Nanobody substitutions against the ATP synthase epsilon chain

The target was the ATP synthase epsilon chain of Mycobacterium tuberculosis: AELNVEIVAVDRNIWSGTAKFLFTRTTVGEIGILPRHIPLVAQLVDDAMVRVEREGEKDLRIAVDGGFLSVTEEGVSILAESAEFESEIDEAAAKQDSESDDPRIAARGRARLRAVGAID

The starting nanobody, numbered sequentially rather than by an antibody scheme, was: QVQLQESGGGLVQPGGSLRLSCAASGFTFSDYDMYWVRQAPEKGLEWVSTITSKDGKTYYKDSVKGRFTVSRDNAKNTLYLQMNSLKPEDAAQYYCARLSGPTPGGPGRLYRGQGTQVTVSS

Folding the sequences together gives this model.
């Protein structure tokens, strides 16, 4: 079975497709979603990374700012303020951002570092 | 085409109450989970509340639990947000929203209206 996924920002689609598994961190803990997972909603942490595992393809790793996760019988929706794929991330810029005095910028920096694997 | 129209915002004092409404058209309202989201000036979109279509269960951001109540009237295609005990940090443009849903081939987008402004000042 496959999991239907949509990741959506205010003004654009970030990614839509099918997956074997989706992993992220919510304000109440880490969560892994398989096909036909029970319904739930959760807020993602400020510095969240979403990992999407796909059959026969490289995992997607996405830095997400301001995310909300919704699981239904049809799959998973994530609403985010912004998102960046691992391939789009400048690690040096993310490191600089992670050290910012602005909490939103710092959290975005950490999310981007997690997406590229520089931190956990 | 999906249309959402928010109303009911305004200026209130801290501790006051407002009731927001959202008129929906162009889709089968009762089939969709509905969301309230908000945006303060120069801030990102923040999730506030969800009410599910299937069983009407409600979910709230921790900072608004106990103060805000989301509800829906499927016969009138209307979503509501009762906001009590308003605080300065609640001031924002409030949007009613619907996601397209994670179906194969779907557009993967957020539908929202123009929003309604909530201002909280002492």
């Amino acid at each position: 079975a496959e999991l239907n996924v949509e990741i959506v920002a205010v003004d654009r689609n970030i990614w839509s497709g099918t997956a074997k598994f989706l992993f992220t961190r919510t304000t109440v803990g880490e969560i892994g979603i398989l096909p036909r997972h029970i319904p739930l909603v959760a807020q993602l942490v400020d510095d969240a990374m979403v990992r999407v595992e796909r059959e026969g393809e490289k995992d997607l790793r996405i830095a997400v700012d301001g995310g909300f996760l919704s699981v239904t019988e049809e799959g998973v929706s994530i609403l985010a303020e912004s998102a960046e794929f691992e391939s789009e991330i400048d690690e040096a810029a993310a490191k600089q951002d992670s050290e910012s005095d602005d909490p939103r910028i710092a959290a975005r920096g950490r999310a981007r570092l997690r997406a590229v694997g520089a931190i956990d | 085409q999906v249309q959402l129209q928010e109303s009911g915002g305004g200026l209130v004092q801290p501790g006051g109450s407002l009731r927001l409404s959202c008129a929906a058209s162009g889709f089968t309202f009762s089939d969709y989970d509905m969301y309230w989201v908000r945006q303060a000036p120069e801030k990102g979109l923040e999730w506030v509340s969800t009410i599910t279509s299937k069983d009407g269960k409600t979910y709230y951001k921790d900072s608004v639990k106990g103060r805000f109540t989301v509800s829906r009237d499927n016969a009138k295609n209307t979503l509501y947000l009762q906001m009590n005990s308003l605080k300065p940090e609640d001031a924002a443009q409030y949007y009613c929203a619907r996601l397209s849903g994670p179906t194969p081939g779907g557009p993967g987008r957020l539908y929202r209206g123009q929003g309604t402004q909530v201002t909280v000042s002492s």

All structures and outcomes here were predicted, not measured, and real binding may differ.

The first variant was Ser53→Gly/Arg109→Lys. Ser53 in CDR2 had no consistent contact with the target, and Arg109 in CDR3 only grazed target Glu6 and Val8. The predicted outcome for binding was an improvement, and the variant became the parent sequence. Gly53 and Lys109 made as little contact as their predecessors, so the contacts did not explain the gain, and neither substitution could be credited alone.

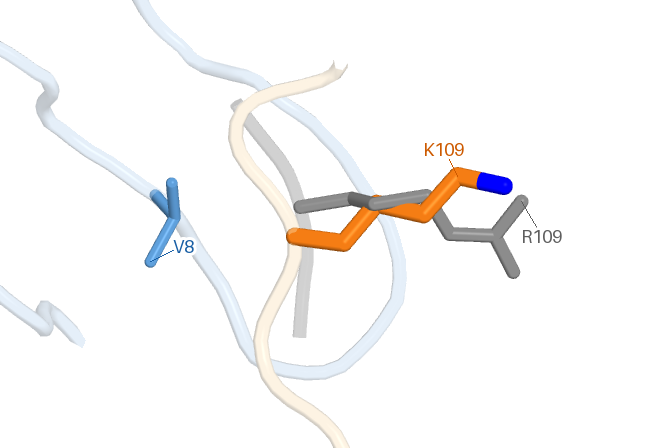
Arg109→Lys near target Val8, with the old side chain in gray, the new one in orange and the target in blue. Here and below, any dashes link polar atoms that lie close in one sampled model; some don't hold up in repeat predictions, and the text doesn't count them.

Tyr35→Ile, in CDR1, removed a ring that lay against target Phe68 and Ser70 and hydrogen-bonded to the serine. When it was introduced, the modeled complex was tighter, and the substitution was kept. Ile35 touched only Phe68, while binder Lys61 and Asp62 gained contacts with target Gln43. In this background, the smaller side chain may have let the framework settle closer.

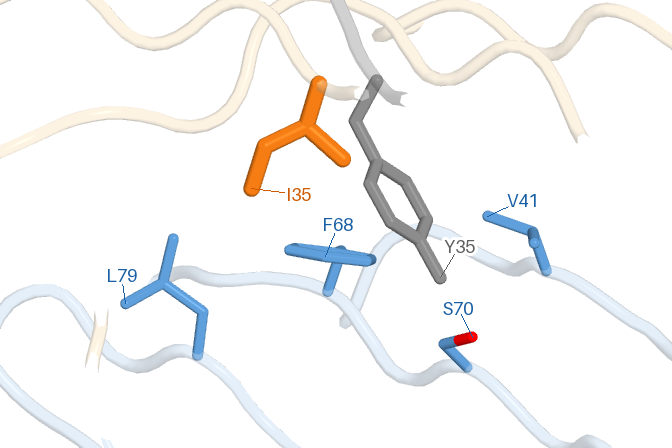
Tyr35→Ile among target Val41, Phe68, Ser70 and Leu79.

Ile35→Tyr/Lys109→Arg restored two starting residues. Ile35 had rested on target Phe68, and Lys109 had brushed target Glu6 and Val8. Against the parent sequence, predicted binding was weaker, and the pair was dropped. Tyr35 met target Phe68 and Leu79 without its hydrogen bond to Ser70, and binder Trp47 and Thr50 lost packing contacts. The larger ring may have unsettled its neighbors, though its effect was not separated from the arginine's.

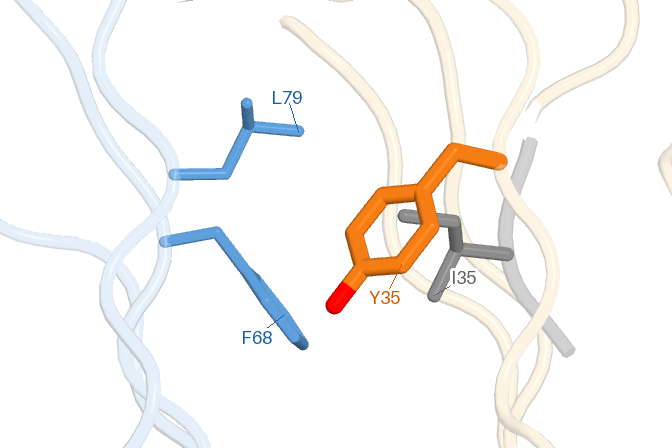
Ile35→Tyr beside target Phe68 and Leu79.

Leu110→Ala shortened a CDR3 side chain that lay on target Leu79. The model suggested that this greatly loosened binding, so the parent sequence stayed as it was. The nanobody could not be placed reliably on the target, leaving no new contacts to interpret. In this version of the loop, perhaps nothing made up for the lost hydrophobic bulk.

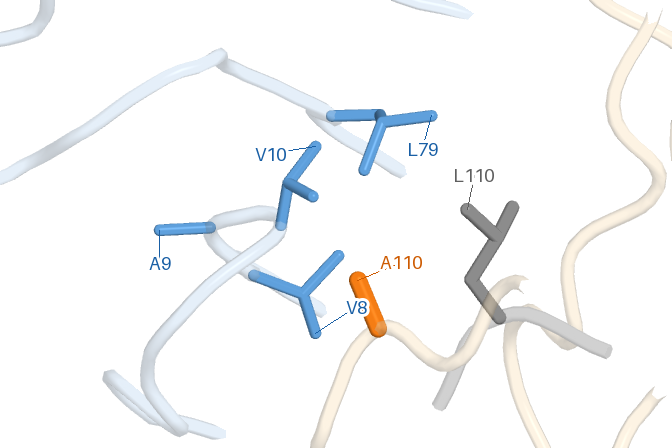
Leu110→Ala with target Val8, Ala9, Val10 and Leu79.

Ile35→Met/Thr50→Leu changed the CDR1 residue on target Phe68 and a CDR2 residue on target Val41. The model estimated that the pair diminished binding, and it was not kept. Met35 still met Phe68, and Leu50 reached both Val41 and Phe68. However, binder Lys54 lost its salt bridge to target Glu73, and binder Lys61 and Asp62 left target Gln43. The longer side chains may have shifted the nanobody at the expense of these outlying contacts.

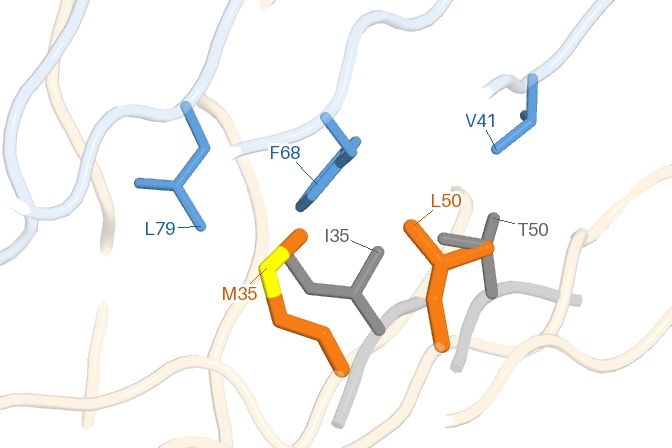
Ile35→Met/Thr50→Leu with target Val41, Phe68 and Leu79.

Ile35→Tyr/Gly101→Lys replaced the isoleucine on target Phe68 and a CDR3 glycine whose backbone hydrogen-bonded to target Glu6. When the pair was modeled, the complex was essentially unaffected, and the parent sequence was retained. Tyr35 packed against target Phe68 and hydrogen-bonded to Ser70, whereas Lys101 only skimmed target Glu6 and Glu74 despite their opposite charge. A gain at one site may have offset a loss at the other.

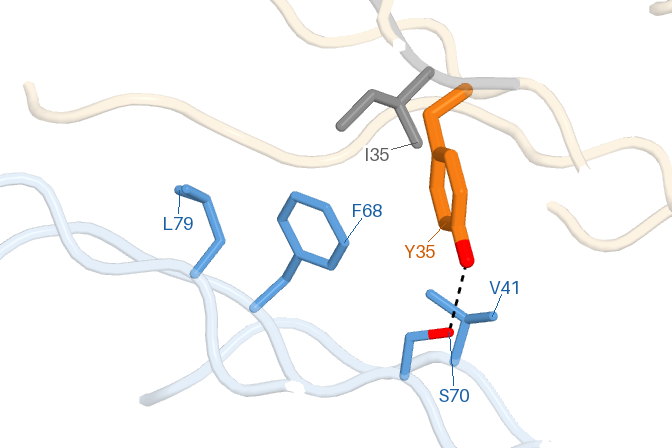
Ile35→Tyr among target Val41, Phe68, Ser70 and Leu79.

Gly108→Pro altered a CDR3 residue with a backbone hydrogen bond to target Asn13. The expected result was a decline in binding, and the glycine stayed. Pro108 kept that bond and lay against target Glu6, Asn13, Trp15 and Ser16, but binder Pro102 lost contact with Glu6, and binder Pro104 with target Asn4. Proline restricts the backbone, and it probably gained local contact by displacing the earlier part of the loop.

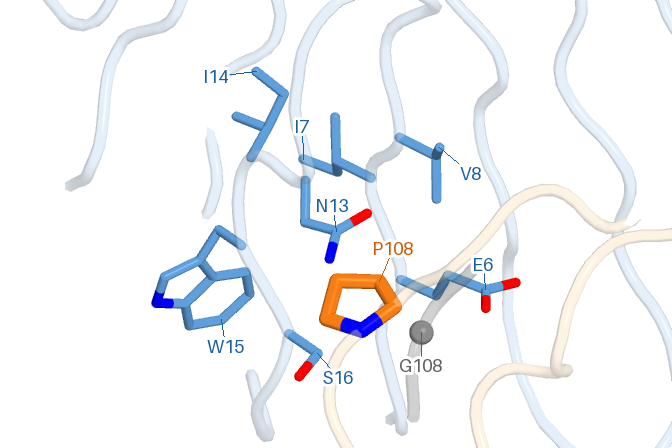
Gly108→Pro with target residues including Glu6, Asn13, Trp15 and Ser16.

Pro102→Asn replaced a CDR3 proline nestled between target Asn4, Val5 and Glu6 and target Glu74, Gly75 and Val76. With this substitution, the predicted complex was far weaker, and the proline was retained. No dependable binding orientation emerged. A flexible, polar asparagine likely reproduced neither the ring's fit nor its hold on the loop's shape.

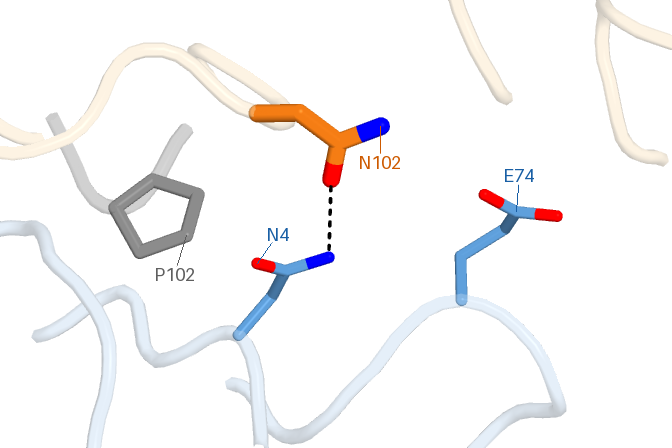
Pro102→Asn near target Asn4 and Glu74, with the old binder laid onto the new pose.

Gly106→Lys/Leu110→Ala changed two CDR3 residues, a glycine with no lasting target contact and the leucine on target Leu79. Compared with the parent sequence, computed binding was stronger, and both substitutions were carried forward. Ala110 still touched Leu79 and formed backbone-to-backbone hydrogen bonds with target Ala9 and Asp11. In the framework, Val37 reached target Phe68, and Gln39 hydrogen-bonded to target Glu81. Lys106 stayed free of lasting contacts, yet the alanine had fared badly without it, so it may have acted through loop conformation or long-range attraction to the acidic target.

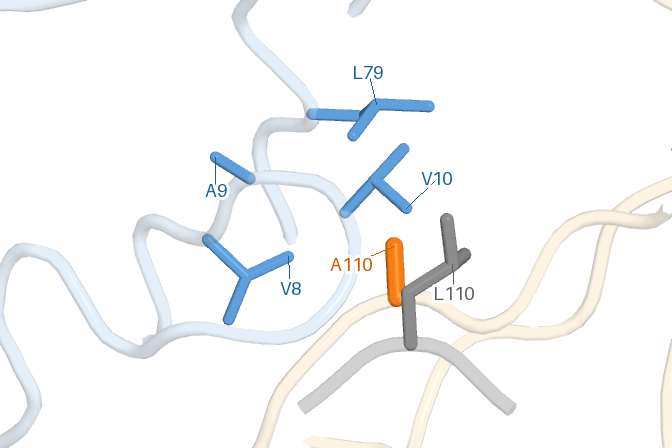
Leu110→Ala beside target Val8, Ala9, Val10 and Leu79.

Thr50→Leu/Ser100→Lys enlarged the threonine on target Val41 and a CDR3 serine in faint contact with target Glu6. The modeled complex pointed to much looser binding, and the variant was set aside. Leu50 hardly reached target Val41 and Ser70, while Lys100 hydrogen-bonded to the backbone of target Glu74 and Gly75. The binder lost the Lys54 salt bridge, the Gly101 hydrogen bond and part of the Pro102 packing. The lysine may have intruded on the proline's site, although the leucine could also have contributed.

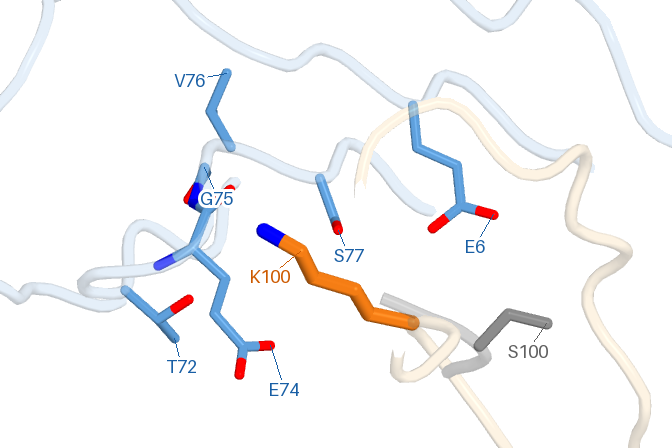
Ser100→Lys with target Glu6, Thr72, Glu74, Gly75, Val76 and Ser77.

Ala110→Leu replaced the alanine that touched target Leu79 and paired with the backbone of Ala9 and Asp11. By the model's estimate this reduced binding, so the alanine remained. Leu110 met Leu79 but lacked the backbone bonds, and binder Val37 and Gln39 lost their contacts. With binder Lys106 present, the smaller residue apparently let the two backbones approach closely enough to pair.

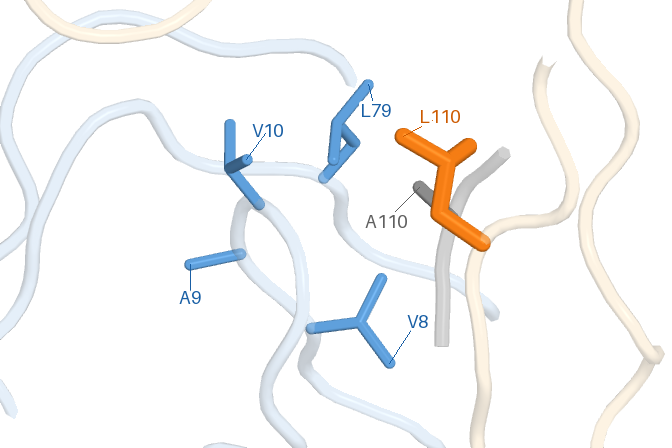
Ala110→Leu with target Val8, Ala9, Val10 and Leu79.

Leu99→Val/Lys109→Met changed a CDR3 leucine on target Leu79 and the lysine, which by then lay along target Asp11 and Arg12. When this was modeled, the complex was severely destabilized, and neither substitution was kept. The model found no trustworthy placement for the nanobody. Valine may have been too short to reach Leu79, or the positive charge near Asp11 may have mattered; the variant could not distinguish the two.

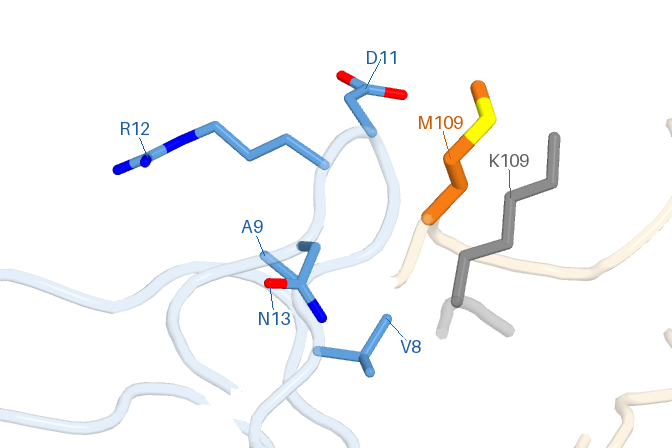
Lys109→Met near target Val8, Ala9, Asp11, Arg12 and Asn13.

Ser100→Asn lengthened the serine that lightly touched target Glu6. The predicted effect on binding was a decline, and the serine stayed. Asn100 hydrogen-bonded to Glu6, but binder Pro107 came away from target Asn13. The contacts did not clearly explain the result, though a larger side chain here may have disturbed the loop.

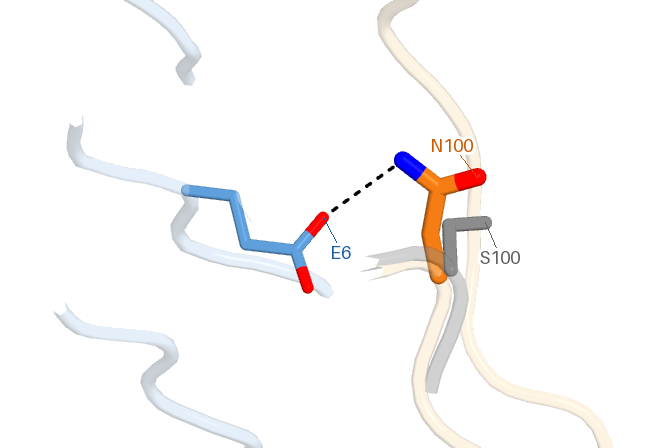
Ser100→Asn beside target Glu6.

Ile35→Tyr, this time alone, replaced the isoleucine on target Phe68. Once it was introduced, the computed complex was tighter, and the variant became the parent sequence. Tyr35 lay against target Phe68 and Ser70 and hydrogen-bonded to the serine, while binder Leu99 also reached Phe68. This reversed the earlier preference for isoleucine, suggesting that the substitutions at 106 and 110 had seated the nanobody in a way that suited the ring.

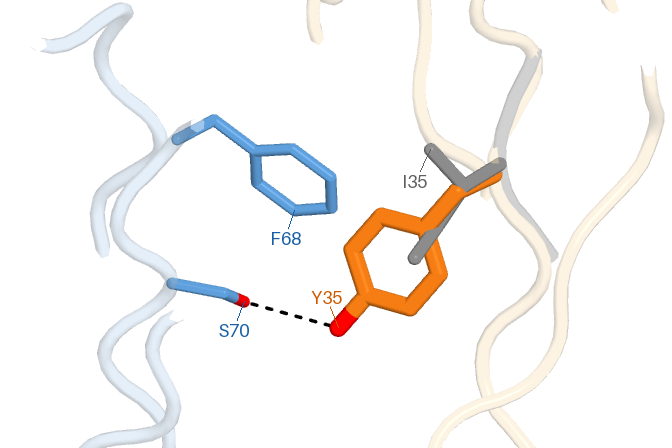
Ile35→Tyr with target Phe68 and Ser70.

Lys109→Arg/Ala110→Leu replaced the lysine along target Asp11 and Arg12 and the alanine paired with target Ala9 and Asp11. The model suggested far looser binding than for the parent sequence, and the pair was dropped. Arg109 only grazed target Glu6 and Val8, and Leu110 touched target Val10 and Leu79 without the backbone bonds. This stretch of CDR3 probably slipped out of its pairing, as with the leucine alone, but the arginine's share was not isolated.

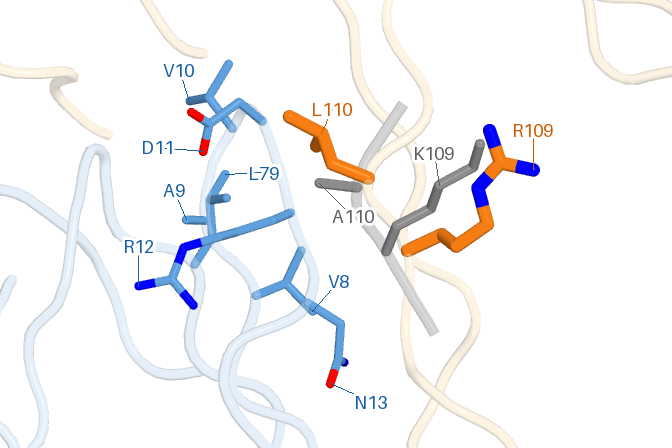
Lys109→Arg/Ala110→Leu with target Val8 through Asn13 and Leu79.

The best design carried Ser53→Gly/Gly106→Lys/Arg109→Lys/Leu110→Ala, had a confidently modeled interface and was predicted to bind far better than the starting nanobody: QVQLQESGGGLVQPGGSLRLSCAASGFTFSDYDMYWVRQAPEKGLEWVSTITGKDGKTYYKDSVKGRFTVSRDNAKNTLYLQMNSLKPEDAAQYYCARLSGPTPGKPGKAYRGQGTQVTVSS

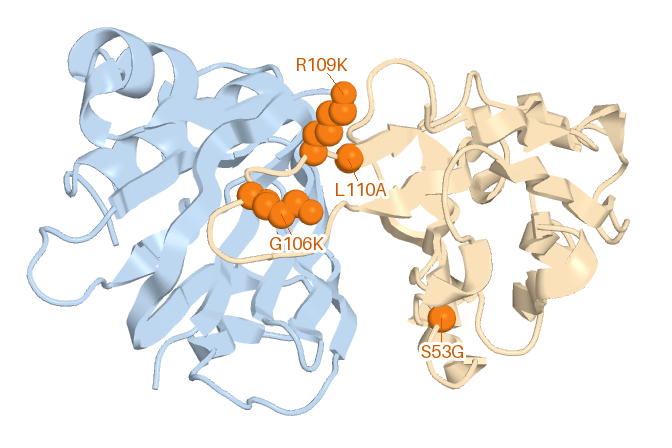
The final complex, with the target in pale blue, the binder in pale orange and side chains that differ from the start as orange spheres.

Overall, the predictions favored a binder that covered the target's hydrophobic Val41, Phe68 and Leu79, here using Tyr35, Thr50, Tyr59 and Leu99 together with framework Val37, Leu45 and Trp47. Position 35 depended on context: isoleucine was preferred early, and tyrosine, bonded to target Ser70, with the final CDR3. Polar links from binder Lys54 to target Glu73 and from binder Gln39 to target Glu81 accompanied this packing.

In CDR3, the predictions favored a rigid proline at 102, a small serine at 100, glycine at 108, and lysine at 109 beside an alanine at 110 that paired with the target backbone. That alanine helped only when Lys106 was present. They disfavored asparagine at 100 or 102, proline at 108, both variants with leucine at 50, and shortening Leu99 while removing the charge at 109. A new local contact was generally a poor trade when it came with the loss of packing by the CDR3 prolines.